Biochemist: A tryptophan sits on a strand of our target, the ribosomal silencing factor RsfS from an unclassified Bacillota bacterium, and an 81-residue helical minibinder is modelled against it.

The target: MVRLVIHLLVNLEKLQAELPSTHHAKLAAAAALEKKADDVVLIDMSSVSIMADYFLVCSVHTEGHARGVREAIEESMETSELKLRRREGSDSSGWVLLDWGDIVVHIFRGSEREYYDLEGLWGDAPAVKVEDTRSGDAV

The starting binder: MSRRERRRLLYKGVDLGRELFPGVTDPFFHLIVDDVFMEKLLEYEARGLSPVDDEELLREVLREVYAEAERRVAEIERRRR

The predicted pose of the binder on its target:
Amino acid sequence: MVRLVIHLLVNLEKLQAELPSTHHAKLAAAAALEKKADDVVLIDMSSVSIMADYFLVCSVHTEGHARGVREAIEESMETSELKLRRREGSDSSGWVLLDWGDIVVHIFRGSEREYYDLEGLWGDAPAVKVEDTRSGDAV
Amino acid sequence: MSRRERRRLLYKGVDLGRELFPGVTDPFFHLIVDDVFMEKLLEYEARGLSPVDDEELLREVLREVYAEAERRVAEIERRRR
Repeated sequence: MVRLVIHLLVNLEKLQAELPSTHHAKLAAAAALEKKADDVVLIDMSSVSIMADYFLVCSVHTEGHARGVREAIEESMETSELKLRRREGSDSSGWVLLDWGDIVVHIFRGSEREYYDLEGLWGDAPAVKVEDTRSGDAV
Repeated sequence: MSRRERRRLLYKGVDLGRELFPGVTDPFFHLIVDDVFMEKLLEYEARGLSPVDDEELLREVLREVYAEAERRVAEIERRRR
């Protein structure tokens, strides 16, 4: 059962395995997938900015869904030595930003994700879509 | 300077920047501020200076950072129309 998190992650070959924060990025991504966030993407920021090692970007459908994903990620990160450094936005605002320093999580609702396009703004950074491998061919 | 140490310095700047510019609340603007501030810290380090050890200098640096972030955000928004 300890390795259930590993089965939730796919296509992480672009990520730098040597970064201490890679484990934390995997935990956050697994929590988002467990709560059925859509289009979960990890961006390796380490080559394009020194503000963070990873951005996690994901989509939710409702305020309740945003809250569920946010709470799951926060709970998962409590098992780590990282401290939440700041929180911006709210579950009702369409964009929630959670900053653990090395890992910054972005939870978007509606068209906010396409408008801000963080993936395009840092498009030179390696990125990978993270999928639940337990579903196999269900993509 | 390690990436972890640089991020620690980032958060000293975050606290002071919020004090200097309390009306700025946009998460997107703040992401750009963070990026610009880290670039400035690297520039000062290359000159043998550490603005986080001198609050008067740090305040001046943050004013420069917010001005540059404003310019960058305006350009980004212009390109997205």

Structural biologist: That is the target's Trp95, in a hydrophobic patch flanked by charged residues. Every structure here is computed, and every effect comes from comparing predicted interfaces, with nothing measured.

Biochemist: Does the L42A variant bind more tightly than the starting binder?

Structural biologist: No, just as tightly, by prediction. Leu42, on the binder's second helix, rests against the target's loop residue Ile50. Alanine gives up that contact, which seems dispensable.

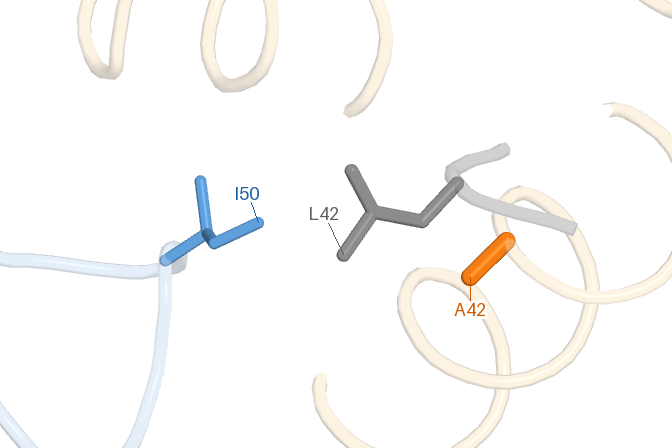
L42A beside the target's Ile50, with the old side chain gray, the new one orange and target residues blue. These views use one predicted model apiece and draw its polar contacts as dashes; only those that persist from model to model count as bonds in the text.

Biochemist: Is D35S with E77P and R80Y better or worse than the running best?

Structural biologist: Neither, it is predicted to be about the same. Ser35 loses the aspartate's hydrogen bond to the target's Ser49. On the third helix, Pro77 stays marginal, and Tyr80 drops the arginine's hydrogen bonds to the backbone of target Tyr115 and Tyr116. A new salt bridge from binder Asp15 to target Arg85 may compensate.

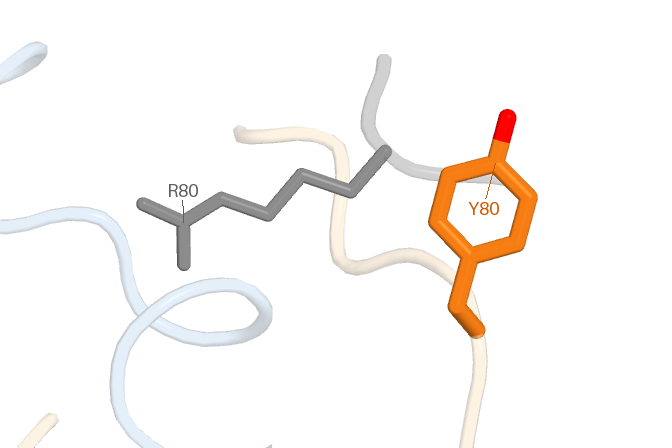
R80Y, with the old binder laid onto the new pose and no target residue close enough to draw.

Biochemist: Does R3Y leave the target more firmly bound?

Structural biologist: No, just as firmly in the model. Arg3, on the first helix, hydrogen-bonds to the backbone of target Ser46, Ser49 and Ala52 and pairs with Asp53. Tyrosine keeps none of this, so that network is apparently less essential than it looks.

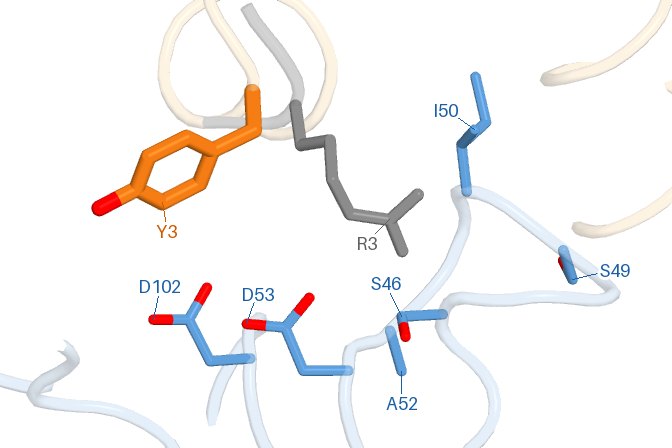
R3Y with the target's Ser46, Ser49, Ala52 and Asp53.

Biochemist: Is L31I with E77N and R80I expected to increase affinity?

Structural biologist: No, a large decrease is expected. Ile31 keeps the leucine's target partners, Trp95, Leu97, His106 and Leu118, and adds Trp122. Asn77 hydrogen-bonds to target Tyr115, while Ile80 loses the arginine's backbone bonds. A beta-branched residue may sit poorly mid-helix at 31, but no mutation is isolated here.

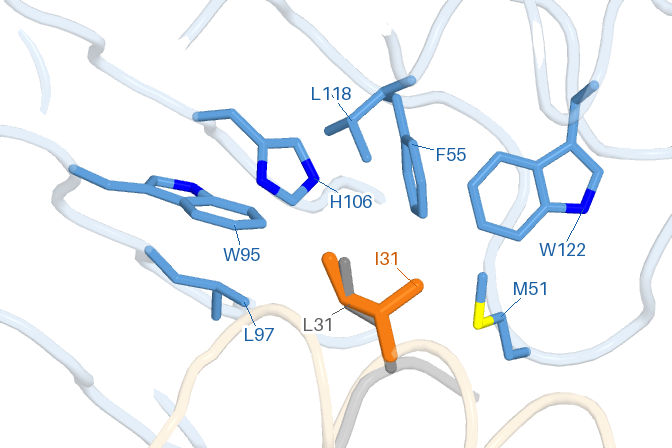
L31I among the target's Trp95, Leu97, His106, Leu118 and Trp122.

Biochemist: Can I order H30R with L42W and R80I without losing binding?

Structural biologist: No, predicted binding drops. Arg30 trades the histidine's hydrogen bond to target Glu88 for a salt bridge, but approaches the like-charged Arg86. Trp42 finds no lasting partner, and Ile80 again lacks the backbone bonds. Any of these could contribute.

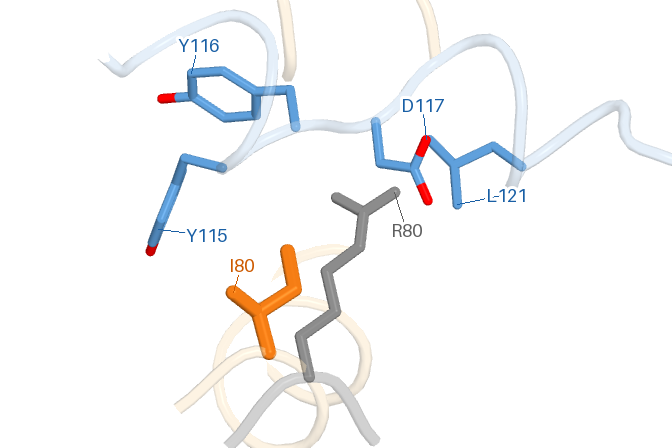
R80I near the target's Tyr115 and Tyr116.

Biochemist: Does L10Y with I32E and D34S improve or worsen binding?

Structural biologist: It greatly worsens the prediction, and the binder cannot be placed reliably, so there are no new contacts to read. Beforehand, Leu10 and Ile32 only graze target Met51 and Leu121, while Asp34 pairs with Arg86. Losing that bridge or putting charge at a hydrophobic position might be responsible.

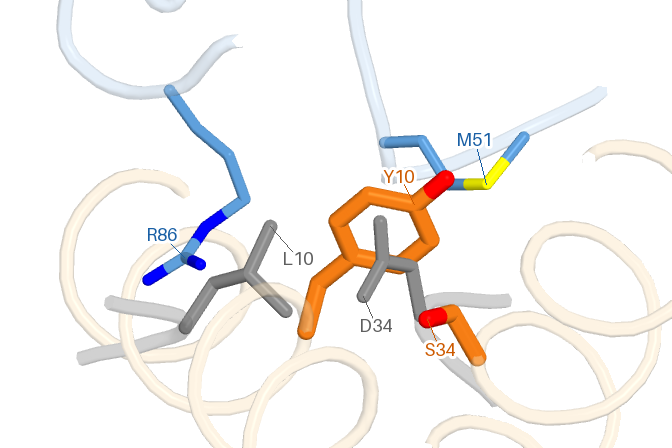
D34S and L10Y with the target's Met51 and Arg86.

Biochemist: Does I32L with I76V and R80M bind more tightly?

Structural biologist: No, less tightly, the model says. Leu32 stays peripheral, the shorter Val76 no longer reaches target Leu121, and Met80 touches Tyr115 without the arginine's hydrogen bonds. The third helix plausibly loses some grip.

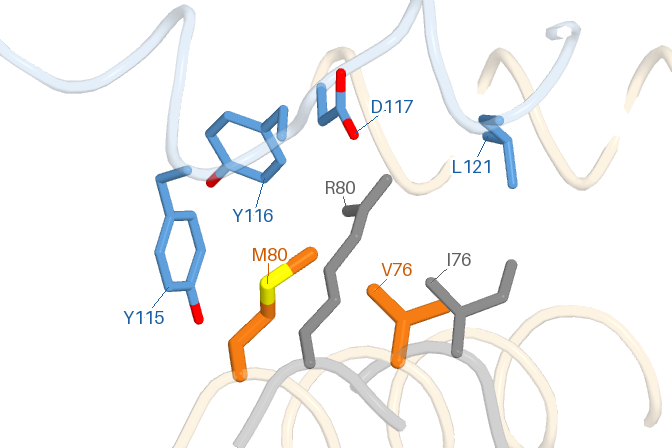
R80M and I76V near the target's Tyr115, Tyr116 and Leu121.

Biochemist: I'm deciding whether to order F28W. Better or worse?

Structural biologist: Worse, with predicted binding falling. Phe28, early in the second helix, nestles among target Trp95, Tyr116, Leu118 and Leu121. Tryptophan shifts toward Tyr115 and Tyr116, hydrogen-bonding to the latter's backbone but leaving the rest. In this setting, the larger ring seems to seat poorly.

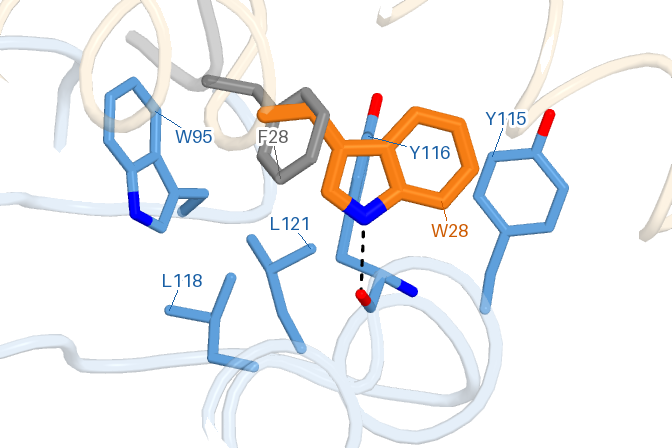
F28W with the target's Trp95, Tyr115, Tyr116, Leu118 and Leu121.

Biochemist: Would R18K with P27A and F28Y hold the target more firmly?

Structural biologist: No, far less firmly in the prediction. Lys18 loses the arginine's salt bridge to target Glu88, Ala27 loses the proline's contact with Trp95, and Tyr28 no longer meets Leu121. Neighbouring contacts weaken together, so the blame cannot be divided.

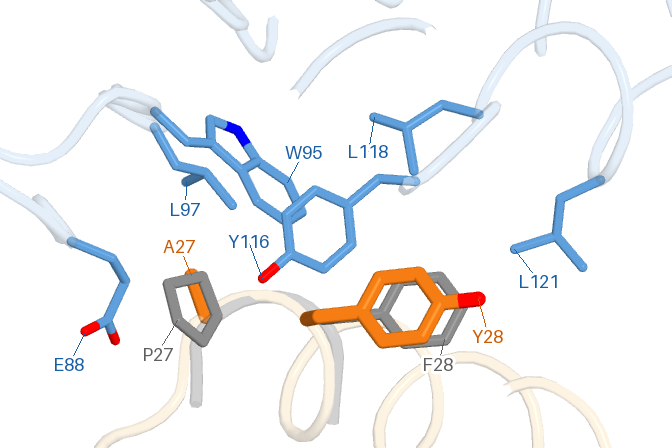
F28Y and P27A with the target's Glu88, Trp95, Tyr116 and Leu121.

Biochemist: Should R6Q with F28W and D35R raise affinity?

Structural biologist: No change is expected. Here Trp28 retains all the phenylalanine's partners, and Gln6 remains marginal beside target Ile50. Arg35 leaves target Ser49 and Met51 to reach Trp122, Asp124 and the Leu121 backbone. Those gains may offset the tryptophan's cost, or help it fit.

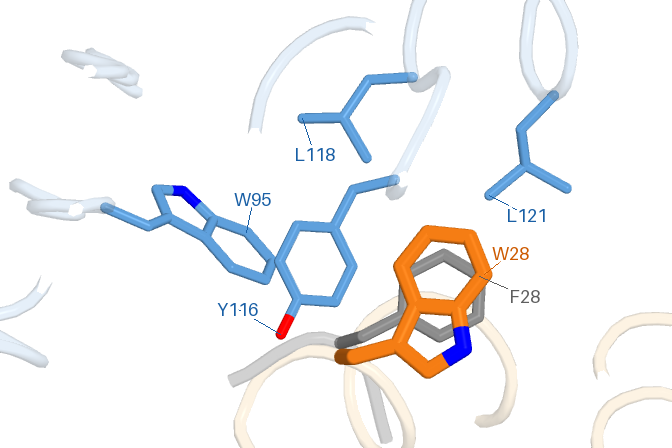
F28W among the target's Trp95, Tyr116, Leu118 and Leu121.

Biochemist: Can I order L42D without worrying about binding?

Structural biologist: Yes, predicted binding improves, and this design becomes the running best. Aspartate loses the leucine's contact with target Ile50 and gains none. Binder Asp34 also sits less close to the like-charged target Asp99, but that happens with the neutral L42A too, so the contacts don't explain the gain.

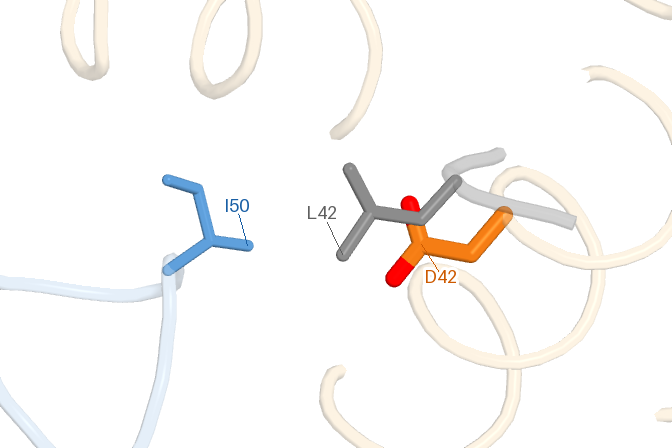
L42D beside the target's Ile50.

Biochemist: With Asp42 carried forward, does L10F with F28Y and M38Q help or hurt?

Structural biologist: It hurts badly in the model. Phe10 keeps target Met51 and adds Arg86, while Gln38 puts a polar group against Ile50 and Met51. Tyr28 retains Trp95 and Tyr116 but loses both target leucines, making it a suspect among the three.

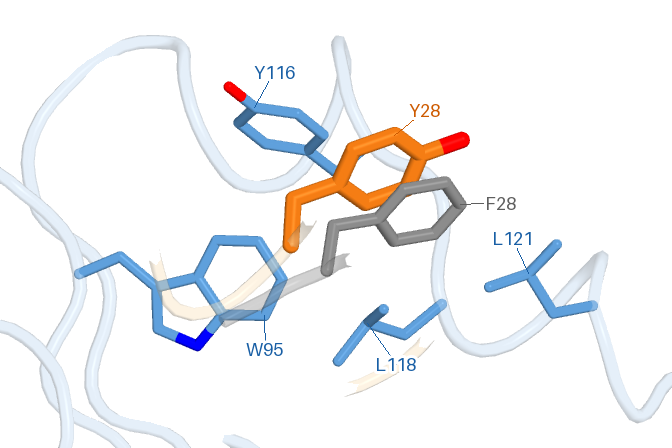
F28Y with the target's Trp95, Tyr116, Leu118 and Leu121.

Biochemist: Is R3W with R4Y and F28I a tighter binder than the running best?

Structural biologist: No, it is predicted to be far weaker. The aromatics at 3 and 4 give up salt bridges to target Asp53 and Asp102, and Ile28 falls short of Leu118 and Leu121. Since Arg3 is replaceable in R3Y, I suspect the other changes or their combination.

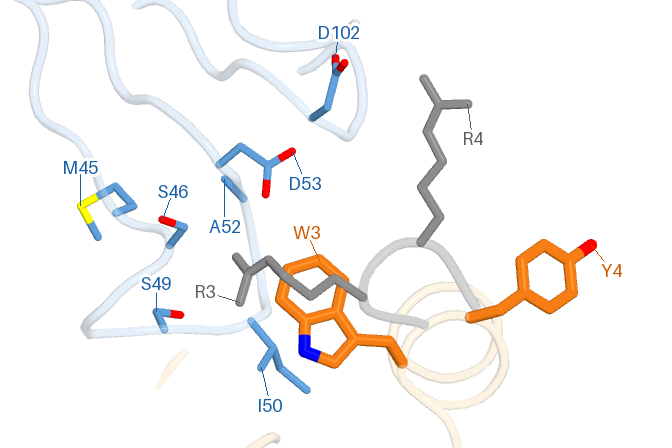
R3W and R4Y near the target's Ile50, Asp53 and Asp102.

Biochemist: Would D26G be a better or worse order?

Structural biologist: Worse, according to the prediction. Asp26, in the binder loop before the second helix, hardly meets the target, and neither does glycine. Aspartate often caps a helix, so glycine may loosen the stretch presenting Pro27 and Phe28, though that is inference.

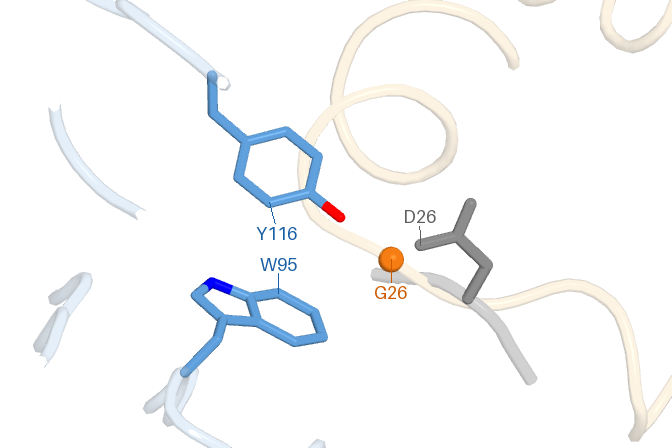
D26G near the target's Trp95 and Tyr116.

Biochemist: Does H30Q give a firmer hold?

Structural biologist: No, the modelled hold is much weaker. His30 lies against target Glu88 and hydrogen-bonds to it, whereas glutamine only brushes it. Binder Arg3 also loses bonds to the target's loop. The ring may supply a shape and bonding direction that a flexible amide cannot.

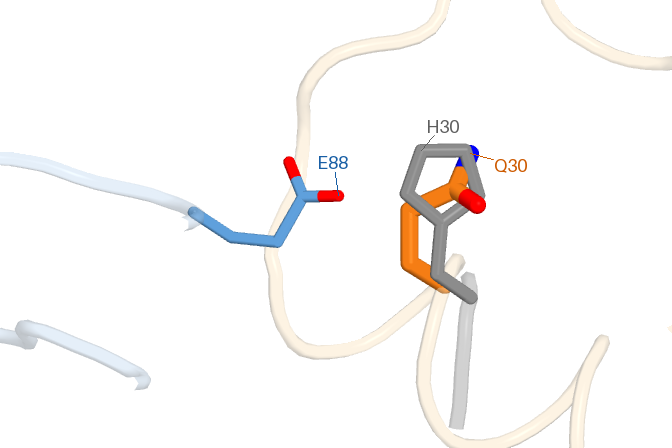
H30Q beside the target's Glu88.

Biochemist: Is F28Y alone expected to increase affinity?

Structural biologist: No, a large decrease is expected. Tyrosine keeps target Trp95 and Tyr116 but loses Leu118 and Leu121. Its hydroxyl probably suits this greasy pocket poorly, which fits both earlier designs containing it.

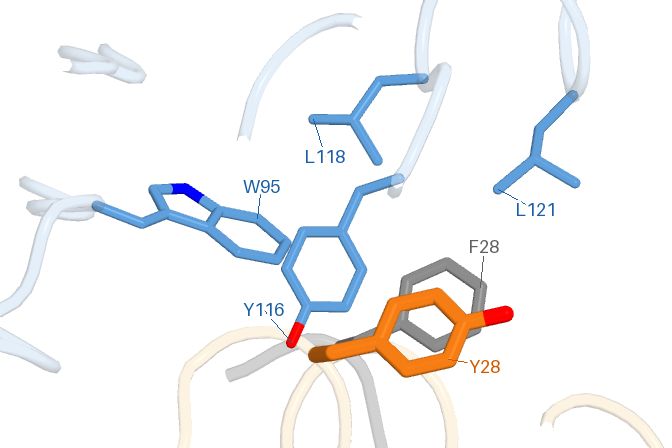
F28Y alone, with the target's Trp95, Tyr116, Leu118 and Leu121.

Biochemist: Is E77P safe to order by itself?

Structural biologist: No, predicted binding drops sharply. Glu77 only skims target Tyr115, but with proline there, binder Arg80 loses its hold on Tyr115 and Tyr116. Proline may distort the third helix. It is tolerated alongside D35S and R80Y, so the damage seems to depend on context.

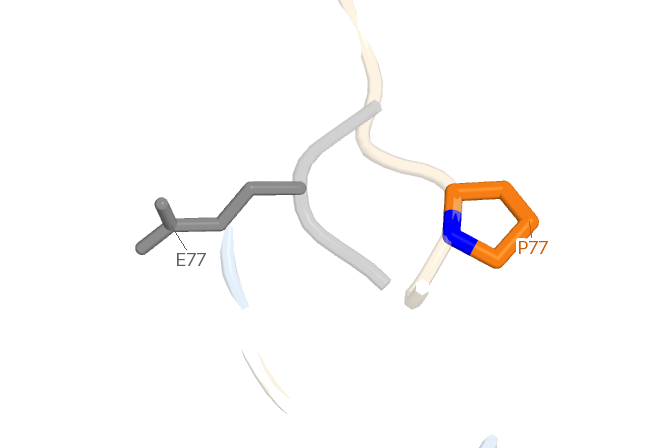
E77P, with the old binder laid onto the new pose and no target residue close enough to draw.

Biochemist: Does V14E with E70K and I76F improve or worsen binding?

Structural biologist: It improves predicted binding and becomes the running best. Val14, on the first helix, scarcely reaches target Arg86, whereas glutamate pairs with both Arg85 and Arg86, despite nearby Asp99. Phe76 lies against target Tyr115 and Tyr116, where isoleucine only grazed Leu121. Lys70 makes no lasting contact. The salt bridges and aromatic packing are plausible causes, but neither is isolated.

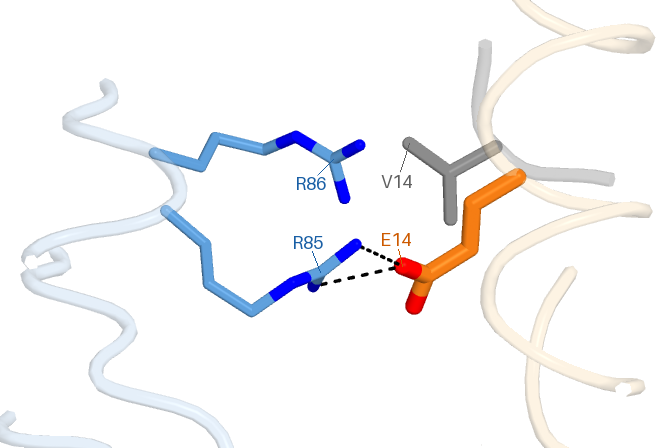
V14E with the target's Arg85 and Arg86.

Biochemist: Which design is best overall?

Structural biologist: That one, carrying V14E, L42D, E70K and I76F. It has a confidently modelled interface and is predicted to bind far better than the start.

Its sequence: MSRRERRRLLYKGEDLGRELFPGVTDPFFHLIVDDVFMEKLDEYEARGLSPVDDEELLREVLREVYAEAKRRVAEFERRRR

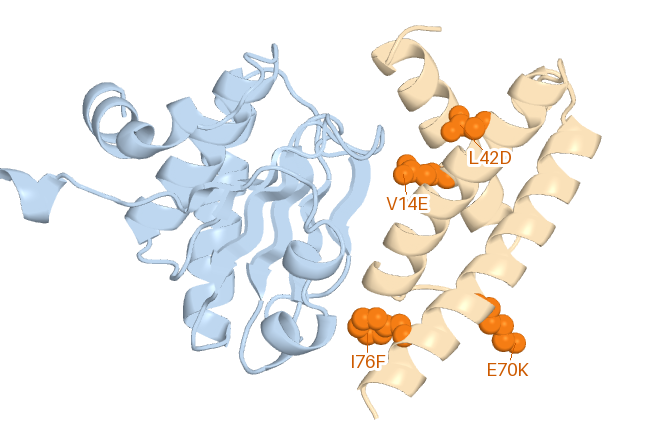
The final complex, with the target pale blue, the binder pale orange and side chains that differ from the start as orange spheres.

Biochemist: So what does this target want from a binder?

Structural biologist: The predictions favor a hydrophobic core of binder Pro27, Phe28 and Leu31 over the target's Trp95 and neighbouring leucines, with His30 bonded to target Glu88. Phe28 and His30 have the clearest support from single mutations.

Around that core, the best model matches charges: binder Glu14 and Asp15 face the target's Arg85 and Arg86 patch, Arg18 meets Glu88, and Arg7 meets Asp53 and Asp102. Binder Leu10 and Met38 cover the target's Ile50, while Phe76 and Arg80 engage its Tyr115. Aspartate is favored at binder position 42, for unclear reasons, and Arg3 looks replaceable.

The predictions argue against tyrosine at 28, glutamine at 30 and glycine at 26. Tryptophan at 28 and proline at 77 are risky, each tolerated only in company with other mutations.